# Substitutions in a minibinder against a luciferase-like protein

The target was a luciferase-like domain-containing protein from Actinomycetota.

Target sequence: MKFALTHGNTGRFASPESALELARAAEDAGFDSIWTVDHAVIPTLYEPLYPETPDGRFPFPVDHPLADPLIWLTWVGAHTNRIKLGTAVLVLPQRHPMVTAKETATLDRLTGGRLLLGVGAGWLREEFDALQQDFTTRGKRLTEHVSAMRALWSGRPATFTGTYNNFTEVICSPTPVNASIPIHIGGFTEAAAARAGRIGDGFFPGGYEDRDRLLFLIKRAREAAEAAGRDPAALEVTTRWTKDPARLQNFEVLAELQEVGVDRVSVPVTLFDRGDLAGAIHVFGERYIVELAS

Starting binder sequence: SDRQEVYDFMGQLMVSDMDAMILEQAAEGLPDDAFKDFMRRKMKYALSDDDDDDDDDDDDGSEDDRELRRRLERLLEKVS

A model of the two together, with the target as the first chain:
Amino acid sequence: MKFALTHGNTGRFASPESALELARAAEDAGFDSIWTVDHAVIPTLYEPLYPETPDGRFPFPVDHPLADPLIWLTWVGAHTNRIKLGTAVLVLPQRHPMVTAKETATLDRLTGGRLLLGVGAGWLREEFDALQQDFTTRGKRLTEHVSAMRALWSGRPATFTGTYNNFTEVICSPTPVNASIPIHIGGFTEAAAARAGRIGDGFFPGGYEDRDRLLFLIKRAREAAEAAGRDPAALEVTTRWTKDPARLQNFEVLAELQEVGVDRVSVPVTLFDRGDLAGAIHVFGERYIVELAS
Amino acid sequence: SDRQEVYDFMGQLMVSDMDAMILEQAAEGLPDDAFKDFMRRKMKYALSDDDDDDDDDDDDGSEDDRELRRRLERLLEKVS
């Protein structure tokens, strides 16, 4: 079982020194990876469900920063050596795929091939509207954007003709270290699991609350991989650890996750953000990472 | 609270706890009927984001999609 830190780019960890303290402590404790979350903007006004209510407005705390997921990873990646750098997940349909291909290739090259590119369709229509991106086609655009980016990562002259992406004889440089970046598909639906199997190197089914549902989604993803002519065993599964920190102290829960086919558990930085950050992360590493790595 | 159970369930559709917090804060202060309609709409959006097929919203949901909707409806009944 591998362990990851998630929400790295949020709150006080959006500041440069706190980000490095977090990432170095995670690397030193033997965390496999550190992951970011993505929202370009957070709208404070959304469609009311009832015409007479002004309460349709969304109050978000303005003092809780959410740094750009790729720029933050580049910052901590430049000051670490081994820890993998992940997005959980980049809302790819909100972004231009050619610009994103350049950004992700550059990040991967600058950090020695440590990027894990988690992508998802997104859920916040109001953010799509603010970005002037079509919410209704986001699933189809996610799938096509992945194909377009993979074509660009080769570093050879690329031509792509699709429904949403069209380019002729262009070069994207630098390339990722291996001319590719592992792509993890996020989502909690059967269709998201099937997408992960068809096109992904990994699957991020969200939180672990329902063992039978998690097993169902993993099985569906691996069946879709096999149907697409891909190796179902190569699909790497990451689940987000749920809200009860006491369950992390129970090795039976970790055995259940491993039994259902989970390869990595992501834990939120808030679990450790209580006075002695580096000490709390170190204790976790000693108990769960050193003990389980054998 | 009964609303917290809804937030917890909907949060599973989201890869991050930040998204679950945004959902909760967006629904805060809505009357119960508006709250239920908001959550039904967000579930509909979550289920319509997938596949290489057309994103129709009405009746071709998988059995899994229908089960997720039924679980949400059971939780929403507790709110009223």
């Amino acid at each position: 079982m591998k362990f990851a830190l998630t929400h790295g780019n949020t709150g006080r960890f959006a500041s440069p020194e706190s980000a490095l303290e977090l990432a170095r402590a995670a690397e030193d404790a033997g965390f496999d990876s550190i992951w970011t979350v993505d929202h370009a903007v957070i709208p404070t006004l959304y469609e009311p469900l009832y015409p007479e209510t002004p309460d349709g407005r969304f109050p978000f705390p303005v003092d809780h920063p959410l740094a750009d997921p790729l720029i933050w990873l580049t910052w901590v990646g430049a000051h670490t050596n081994r820890i993998k750098l992940g997005t959980a997940v980049l809302v790819l349909p909100q972004r231009h795929p050619m610009v994103t291909a350049k950004e992700t290739a550059t990040l991967d090259r600058l950090t020695g091939g440590r990027l894990l590119l988690g992508v998802g369709a997104g859920w916040l229509r109001e953010e799509f509207d603010a970005l002037q991106q079509d919410f209704t086609t986001r699933g189809k655009r996610l799938t096509e954007h992945v194909s377009a980016m993979r074509a660009l990562w080769s570093g050879r002259p690329a031509t792509f003709t699709g429904t949403y992406n069209n380019f002729t004889e262009v070069i994207c440089s630098p390339t990722p270290v291996n001319a590719s970046i592992p792509i993890h598909i996020g989502g909690f639906t059967e269709a998201a699991a099937a997408r992960a199997g068809r096109i992904g190197d990994g699957f991020f089914p969200g939180g672990y609350e329902d063992r039978d549902r998690l097993l169902f989604l993993i099985k569906r993803a691996r069946e879709a991989a096999e149907a697409a002519g891909r190796d179902p065993a190569a699909l790497e599964v990451t689940t987000r650890w749920t809200k009860d920190p006491a369950r992390l102290q129970n090795f039976e829960v970790l055995a259940e996750l491993q039994e259902v086919g989970v390869d990595r558990v992501s834990v939120p930085v808030t679990l450790f953000d209580r006075g002695d950050l580096a000490g709390a992360i170190h204790v976790f590493g000693e108990r769960y990472i050193v003990e389980l790595a054998s | 609270s009964d609303r917290q159970e809804v937030y917890d369930f909907m949060g599973q559709l989201m890869v991050s706890d930040m998204d679950a917090m945004i959902l909760e804060q967006a629904a805060e202060g809505l009357p119960d009927d508006a709250f239920k309609d908001f959550m039904r709409r967000k579930m509909k959006y979550a289920l319509s984001d997938d596949d290489d097929d057309d994103d129709d919203d009405d009746d071709d949901g998988s059995e899994d999609d229908r089960e997720l909707r039924r679980r949400l409806e059971r939780l929403l009944e507790k709110v009223s």

All structures and binding effects described here were computed, and none was measured.

1. The first variant combined p.Asp19Phe and p.Met21Ile in the binder's second helix. Asp19 had hydrogen-bonded to target His39 and Trp123, while Met21 lay against target Phe60. Predicted binding was reduced, leaving the starting design as the incumbent. Phe19 still met Trp123 but could not form the hydrogen bonds, and Ile21 only grazed Phe60. Either loss could account for the decline.

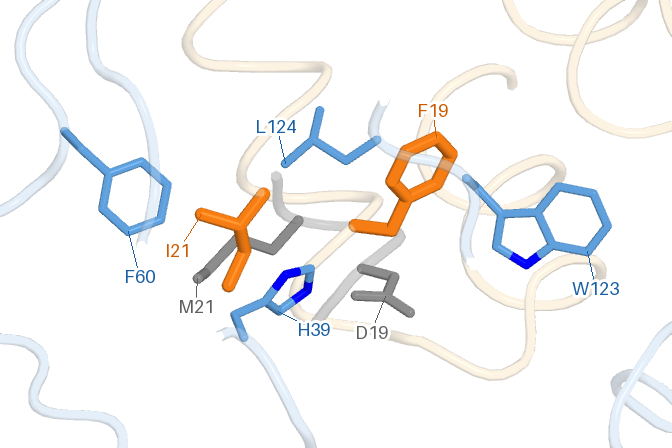
Substitutions p.Asp19Phe and p.Met21Ile, with old side chains in gray, new ones in orange, and target His39, Phe60, Trp123 and Leu124 in blue. In every panel, a dashed line is a polar contact in that particular model; some don't hold up in repeat predictions, and the text doesn't count them.

2. Next came p.Gln12Asn in the first helix and p.Asp49Glu in a loop. Gln12 had touched target Glu209, and Asp49 had contacted target Ala121, with backbone hydrogen bonds to Gly139 and Arg195. Predicted binding was improved, and this variant became the incumbent. Glu49 formed a salt bridge with Arg195, plausibly through its longer reach, and binder Asp50 gained hydrogen bonds to the target backbone at Gly139 and Lys140. The backbone of Asn12 bonded to target Arg240, so both substitutions may have contributed.

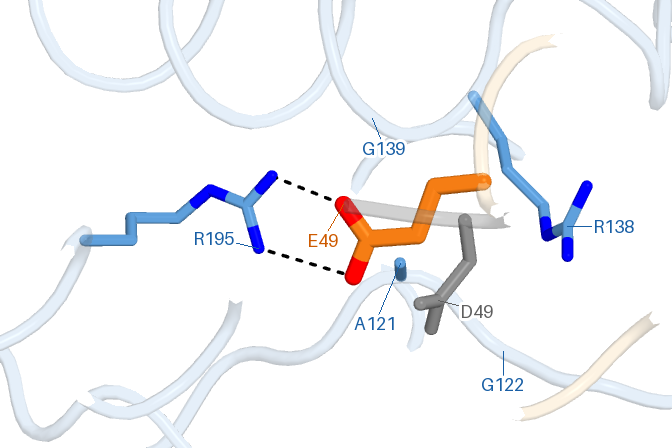
Substitution p.Asp49Glu beside target Ala121, Arg138, Gly139 and Arg195.

3. The substitutions p.Leu13Trp and p.Asp50Leu replaced a first-helix leucine resting on target Phe188 and the loop aspartate bonded to target Gly139 and Lys140. The variant was expected to be a far weaker binder and was dropped. It could not be placed reliably on the target, so its contacts were unknown. A leucine side chain cannot accept hydrogen bonds and tryptophan needs more room, but neither explanation could be confirmed.

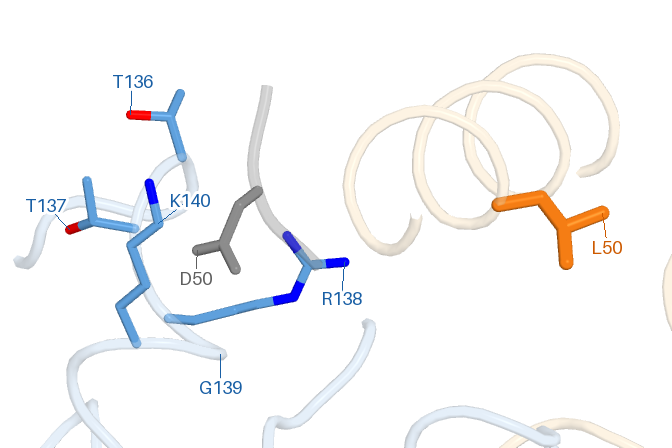
Substitution p.Asp50Leu, overlaid on the incumbent's pose, with target Thr136 through Lys140.

4. This variant paired p.Pro31Leu with p.Arg71Phe. Pro31, in a loop, had no lasting target contact, whereas Arg71 in the fifth helix formed a salt bridge with target Asp210. Predicted binding was greatly reduced, and the incumbent stayed. No trustworthy arrangement of the complex emerged. Removing proline may have loosened the loop, and phenylalanine could not supply the charge pair, but their effects were not separated.

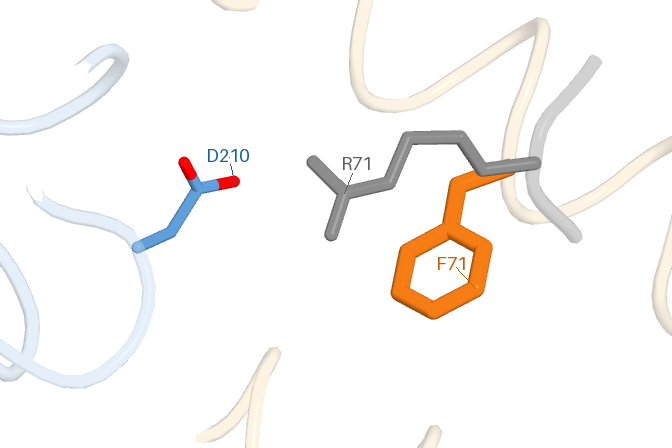
Substitution p.Arg71Phe, overlaid on the incumbent's pose, near target Asp210.

5. The third helix received p.Lys42Ala and the fifth p.Leu68Ile. Lys42 had touched target Trp123 and paired with Glu126, while Leu68 contacted target Phe188 and Arg213. A weaker binder was expected, so neither was kept. Ala42 made no persistent contact, and Ile68 retained only Arg213. Binder Arg41 and Met43 picked up target Glu126 and Phe188, respectively, apparently without making up for the losses.

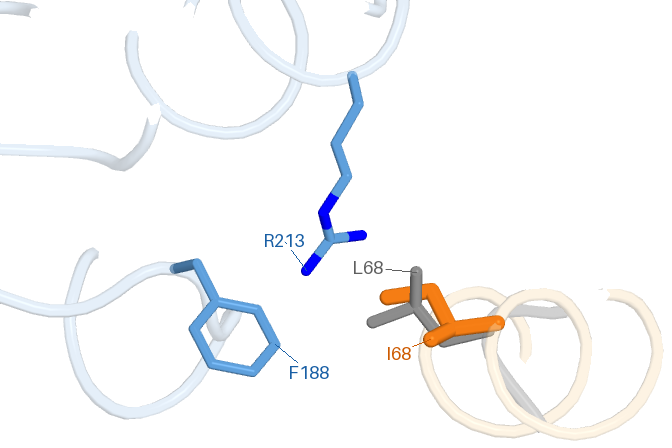
Substitution p.Leu68Ile with target Phe188 and Arg213.

6. Here p.Gly29Ala, p.Asp50Ser and p.Asp52Asn were made together. The loop backbone at Gly29 had bonded to target Tyr50, Asp50 had bonded to target Gly139 and Lys140, and Asp52 in the fourth helix had no regular partner. Predicted binding was essentially unchanged, and the incumbent was retained. Ala29 lost Tyr50, Ser50 and Asn52 only brushed the target, and binder Glu49 lost its contact with target Arg138. The contacts did not explain why these losses were tolerated.

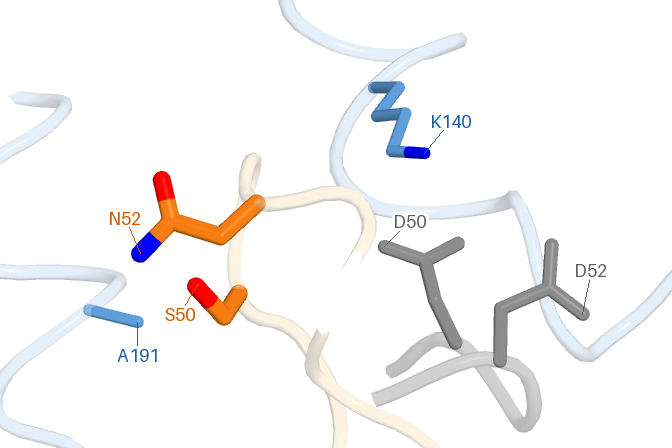
Substitutions p.Asp50Ser and p.Asp52Asn near target Lys140 and Ala191, with the old binder overlaid on the new pose.

7. Alanines in the second and third helices were changed by p.Ala26Val and p.Ala34Ser. Ala26 had sat against target Tyr46 and Phe58, and Ala34 had skimmed target Pro48. Predicted binding was reduced, and both alanines stayed. The new residues kept the same partners, but binder Asp17 lost a salt bridge with target Lys243, and binder Gln25 left target Pro61. Branched valine may have shifted the helix, although the local contacts offered no clear cause.

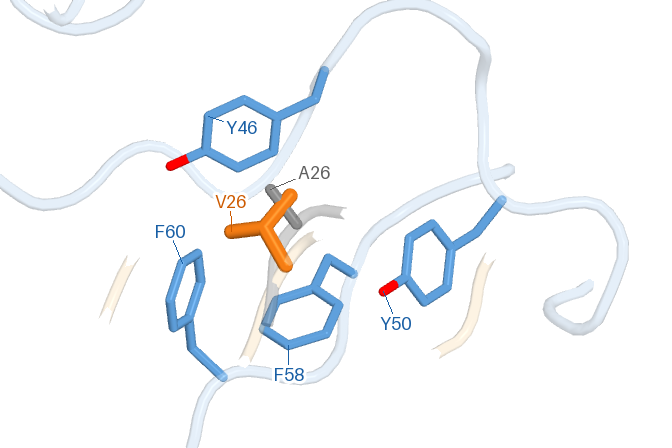
Substitution p.Ala26Val among target Tyr46, Tyr50, Phe58 and Phe60.

8. Both p.Asp64Glu and p.Arg71Trp fell in the fifth helix. Asp64 had formed a salt bridge with target Arg213 and touched Phe216, and Arg71 had paired with target Asp210. The variant was expected to bind about as well as the incumbent and was not adopted. Both salt bridges disappeared, but the Glu64 backbone bonded to Arg213, Trp71 leaned on Asp210, and binder Asp65 engaged target Thr189 and Glu190. These gains may have balanced the losses.

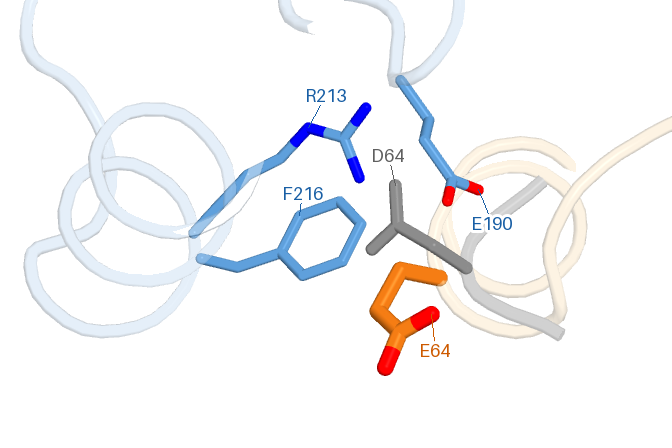
Substitution p.Asp64Glu with target Glu190, Arg213 and Phe216.

9. In the second helix, p.Met18Phe was joined by p.Gln25Ser. Met18 had contacted target Thr10 and His64, and Gln25 had lain along target Phe58, Phe60 and Pro61. Expected to be a stronger binder, this variant became the incumbent. Phe18 kept the methionine's partners and also reached target His39, Ile42, Phe60 and Leu66, while Ser25 met target Phe58, Pro59 and Phe60. The ring probably filled a largely hydrophobic pocket more completely, though the serine's share was not isolated.

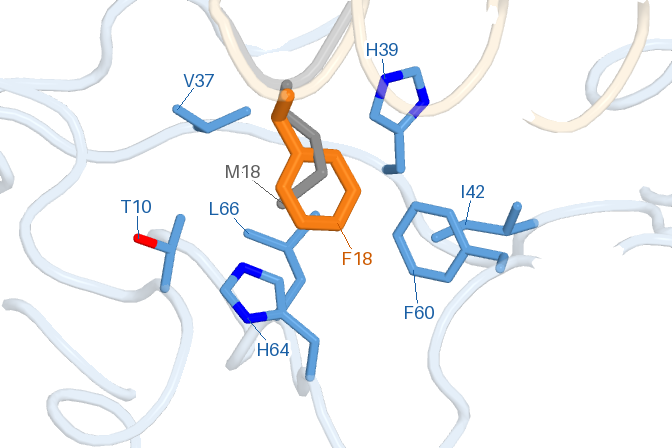
Substitution p.Met18Phe among target Thr10, Val37, His39, Ile42, Phe60, His64 and Leu66.

10. The substitution p.Gly29Ala returned, now with p.Asp51Lys in the fourth helix. Gly29 had only glancing contact with target Tyr50, while Asp51 rested on target Thr136 and shared a backbone hydrogen bond with it. Predicted binding was reduced, and the pair was discarded. Ala29 had no stable partner, Lys51 scarcely reached Thr136, and binder Glu49 lost its bond to target Arg138. Since Ala29 had been tolerated in variant 6, the charge reversal near this basic stretch of the target was the likelier cause.

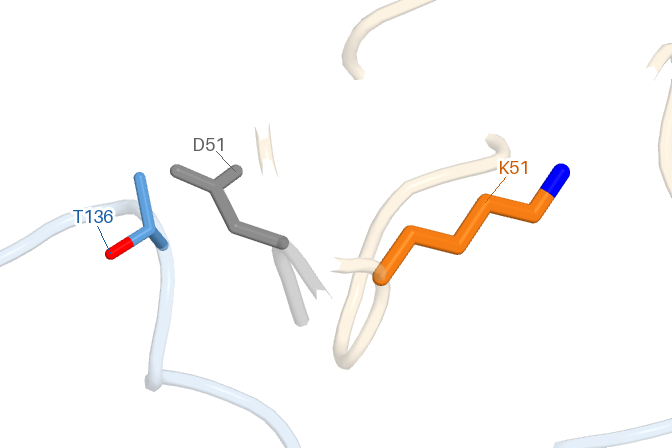
Substitution p.Asp51Lys next to target Thr136.

11. This variant carried p.Phe18Leu and p.Tyr45Ile. Phe18 had occupied the pocket around target His39, and Tyr45 in the third helix had lain against target Arg125 and Phe135. It was expected to be a weaker binder, so the incumbent stood. Leu18 gained a backbone bond to target His7 but retained only His39 and Leu66 of the pocket, and Ile45 lost Arg125. Smaller side chains probably covered both sites less well.

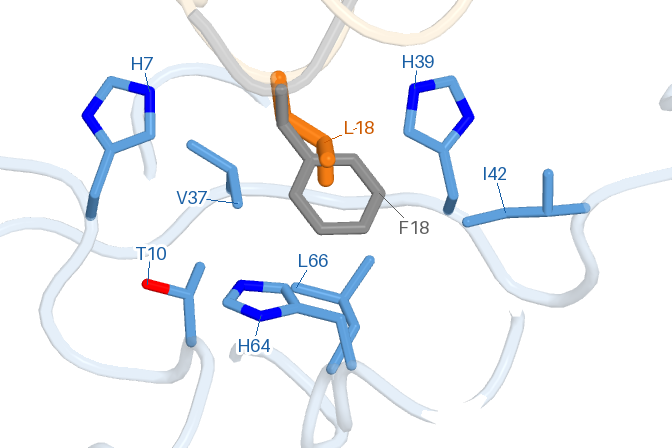
Substitution p.Phe18Leu with target His7, Thr10, His39, Ile42, His64 and Leu66.

12. Two loop positions were altered by p.Leu30Pro and p.Asp50Glu. Leu30 had touched target Tyr50, and Asp50 had bonded to the backbone of target Gly139 and Lys140. Predicted binding was reduced, and neither was carried forward. Pro30 contacted target Leu49 instead, and Glu50 traded the hydrogen bonds for a salt bridge with target Arg195. The longer acid may have fitted less well, or proline may have distorted its loop.

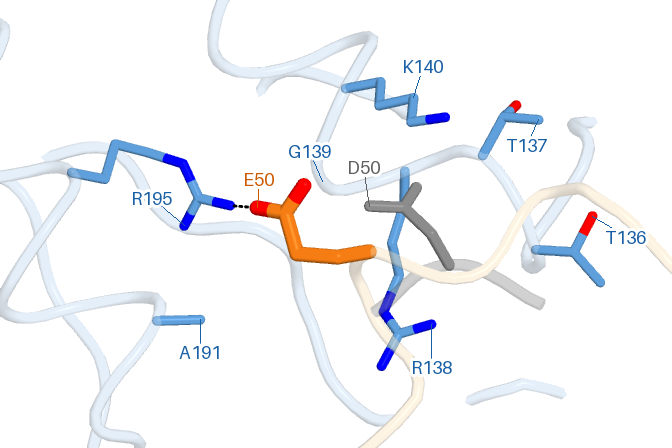
Substitution p.Asp50Glu near target Gly139, Lys140, Ala191 and Arg195.

13. The next combination was p.Asn12Asp, p.Leu23Ile and p.Tyr45Asp. Asn12 had shared a backbone hydrogen bond with target Gly207, Leu23 in the second helix had touched target Trp123, and Tyr45 had covered target Arg125 and Phe135. Predicted binding was improved, and all three entered the incumbent. Asp12 formed a salt bridge with target Arg240 and bonded to the backbone of Glu209, despite that residue's like charge. Asp45 paired with Arg125, while Ile23 kept Trp123. Matching acids to target arginines was the likely benefit, although no substitution was tested alone.

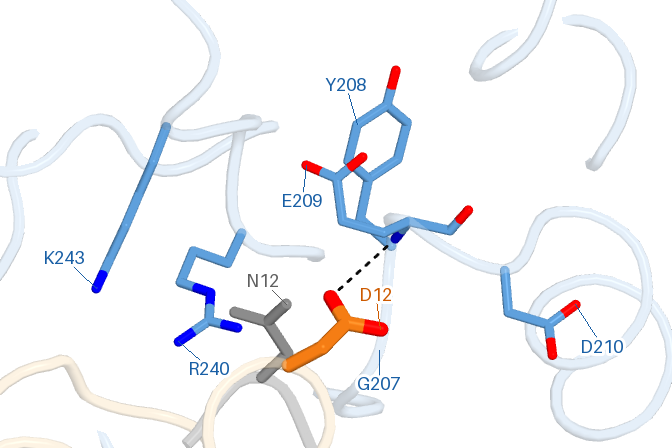
Substitution p.Asn12Asp with target Gly207, Glu209, Arg240 and Lys243.

14. Here p.Leu13Trp was combined with p.Ala46Phe and p.Arg71Asn. Leu13 and third-helix Ala46 had both touched target Phe188, and Arg71 had paired with target Asp210. The result was expected to be a weaker binder and was set aside. Trp13 reached Phe188 and Asp210, Phe46 moved to target Thr189, and Asn71 had no lasting contact. Binder Asp12 also lost its hydrogen bonds to target Gly207 and Glu209, suggesting that the added bulk disturbed the first helix.

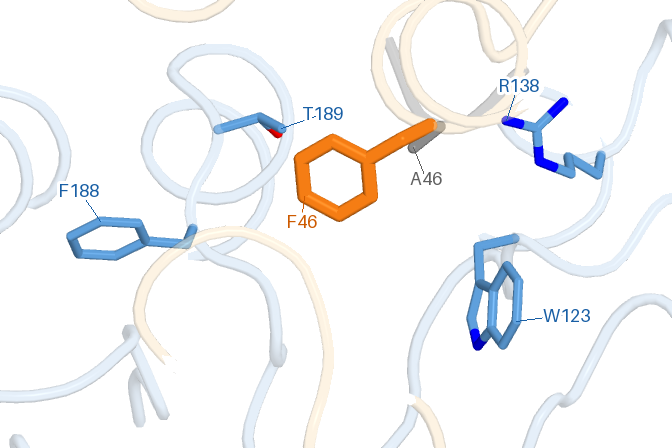
Substitution p.Ala46Phe among target Trp123, Arg138, Phe188 and Thr189.

15. This variant brought together p.Ala46Asp, p.Asp50Glu and p.Asp64Asn. Ala46 had contacted target Phe188, Asp50 the target backbone at Gly139 and Lys140, and Asp64 target Arg213 and Phe216. The incumbent remained because predicted binding was reduced. Asp46 put a charge against the Phe188 ring, Glu50 exchanged its hydrogen bonds for a salt bridge with Lys140, and Asn64 lost the charge pairing with Arg213. The first two seemed likelier causes, as variant 8 had tolerated losing that pairing.

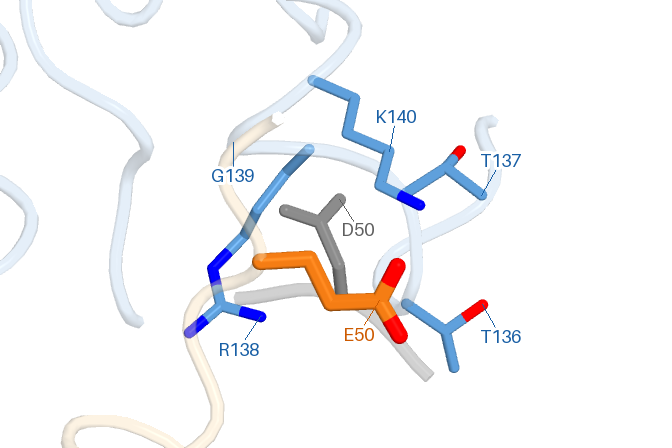
Substitution p.Asp50Glu alongside target Thr136 through Lys140.

16. Two side chains were shortened by p.Ile22Val and p.Glu49Thr. Ile22 in the second helix had touched target His39, Ile42 and Trp123. Glu49 had engaged target Ala121, Arg138, Gly139 and Arg195. Predicted binding was reduced, and both were rejected. Val22 reached only Ile42, and Thr49 made no sustained contact. Binder Asp50 took over the Arg195 salt bridge, but this apparently did not offset the lost reach.

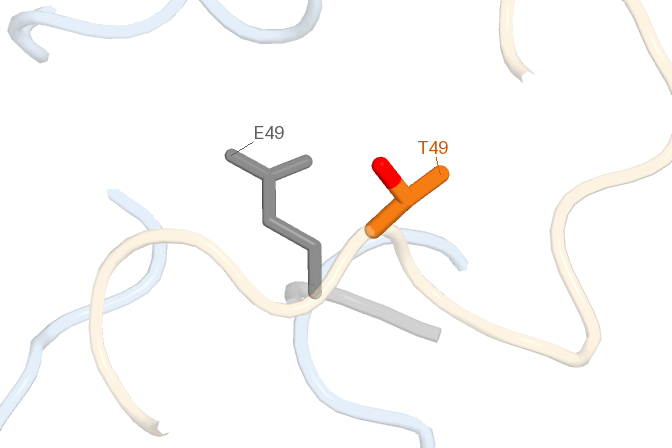
Substitution p.Glu49Thr, with the old binder overlaid on the new pose.

17. Leucines were introduced by p.Met21Leu and p.Asp64Leu. Met21 had rested on target Phe60 and His64, while Asp64 paired with target Arg213 and touched Phe216. Predicted binding was about the same, so the incumbent was kept. Leu21 preserved both partners, and Leu64 lay against target Glu190, Arg213, Phe216 and Leu217. That broader contact may have compensated for the missing salt bridge and for hydrogen bonds lost by binder Asp12.

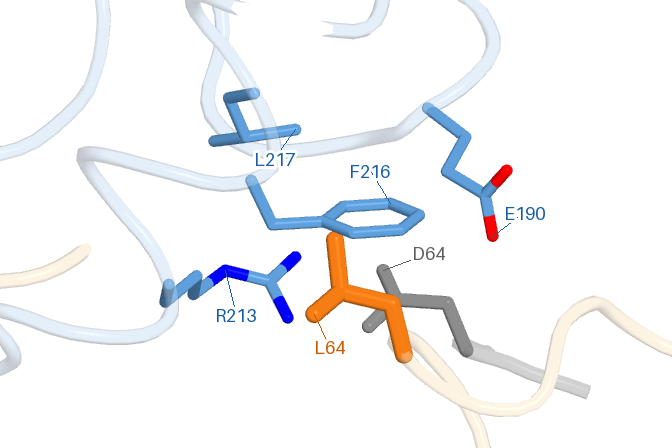
Substitution p.Asp64Leu with target Glu190, Arg213, Phe216 and Leu217.

The best design overall was variant 13, which differed from the start by p.Gln12Asp, p.Met18Phe, p.Leu23Ile, p.Gln25Ser, p.Tyr45Asp and p.Asp49Glu. It was expected to be a far stronger binder than the starting design, and its interface was modelled with confidence.

Final binder sequence: SDRQEVYDFMGDLMVSDFDAMIIESAAEGLPDDAFKDFMRRKMKDALSEDDDDDDDDDDDGSEDDRELRRRLERLLEKVS

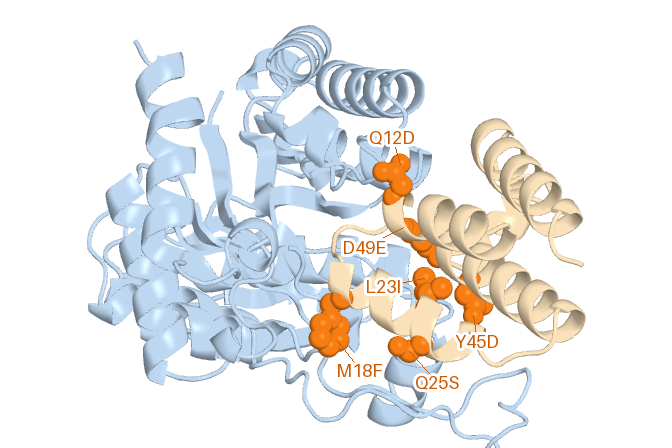
The final complex, with the target in pale blue, the binder in pale orange, and side chains that differ from the start as orange spheres.

Against this target, the predictions favored a well-filled hydrophobic site together with acids facing basic residues, although these preferences were inferred from grouped substitutions. On the binder's second helix, that meant an aromatic ring at position 18, isoleucine at 22, a small residue at 26, and Asp19 bonded to target His39 and Trp123. Acids at binder positions 12, 45 and 49 matched target Arg240, Arg125 and Arg195, respectively, while binder Asp17 paired with target Arg240 and Lys243. Aspartate at binder position 50 suited the target backbone at Gly139 and Lys140, though serine was tolerated. Binder position 64 was more permissive, accepting glutamate or leucine.

The predictions disfavored variants with smaller side chains at binder positions 18, 22, 42 or 49, tryptophan at 13, bulk or charge at 46, glutamate or leucine at 50, or lysine at 51. Their preference was for designs that added charge pairs while keeping the pocket filled and the hydrogen bonds to the target backbone in place.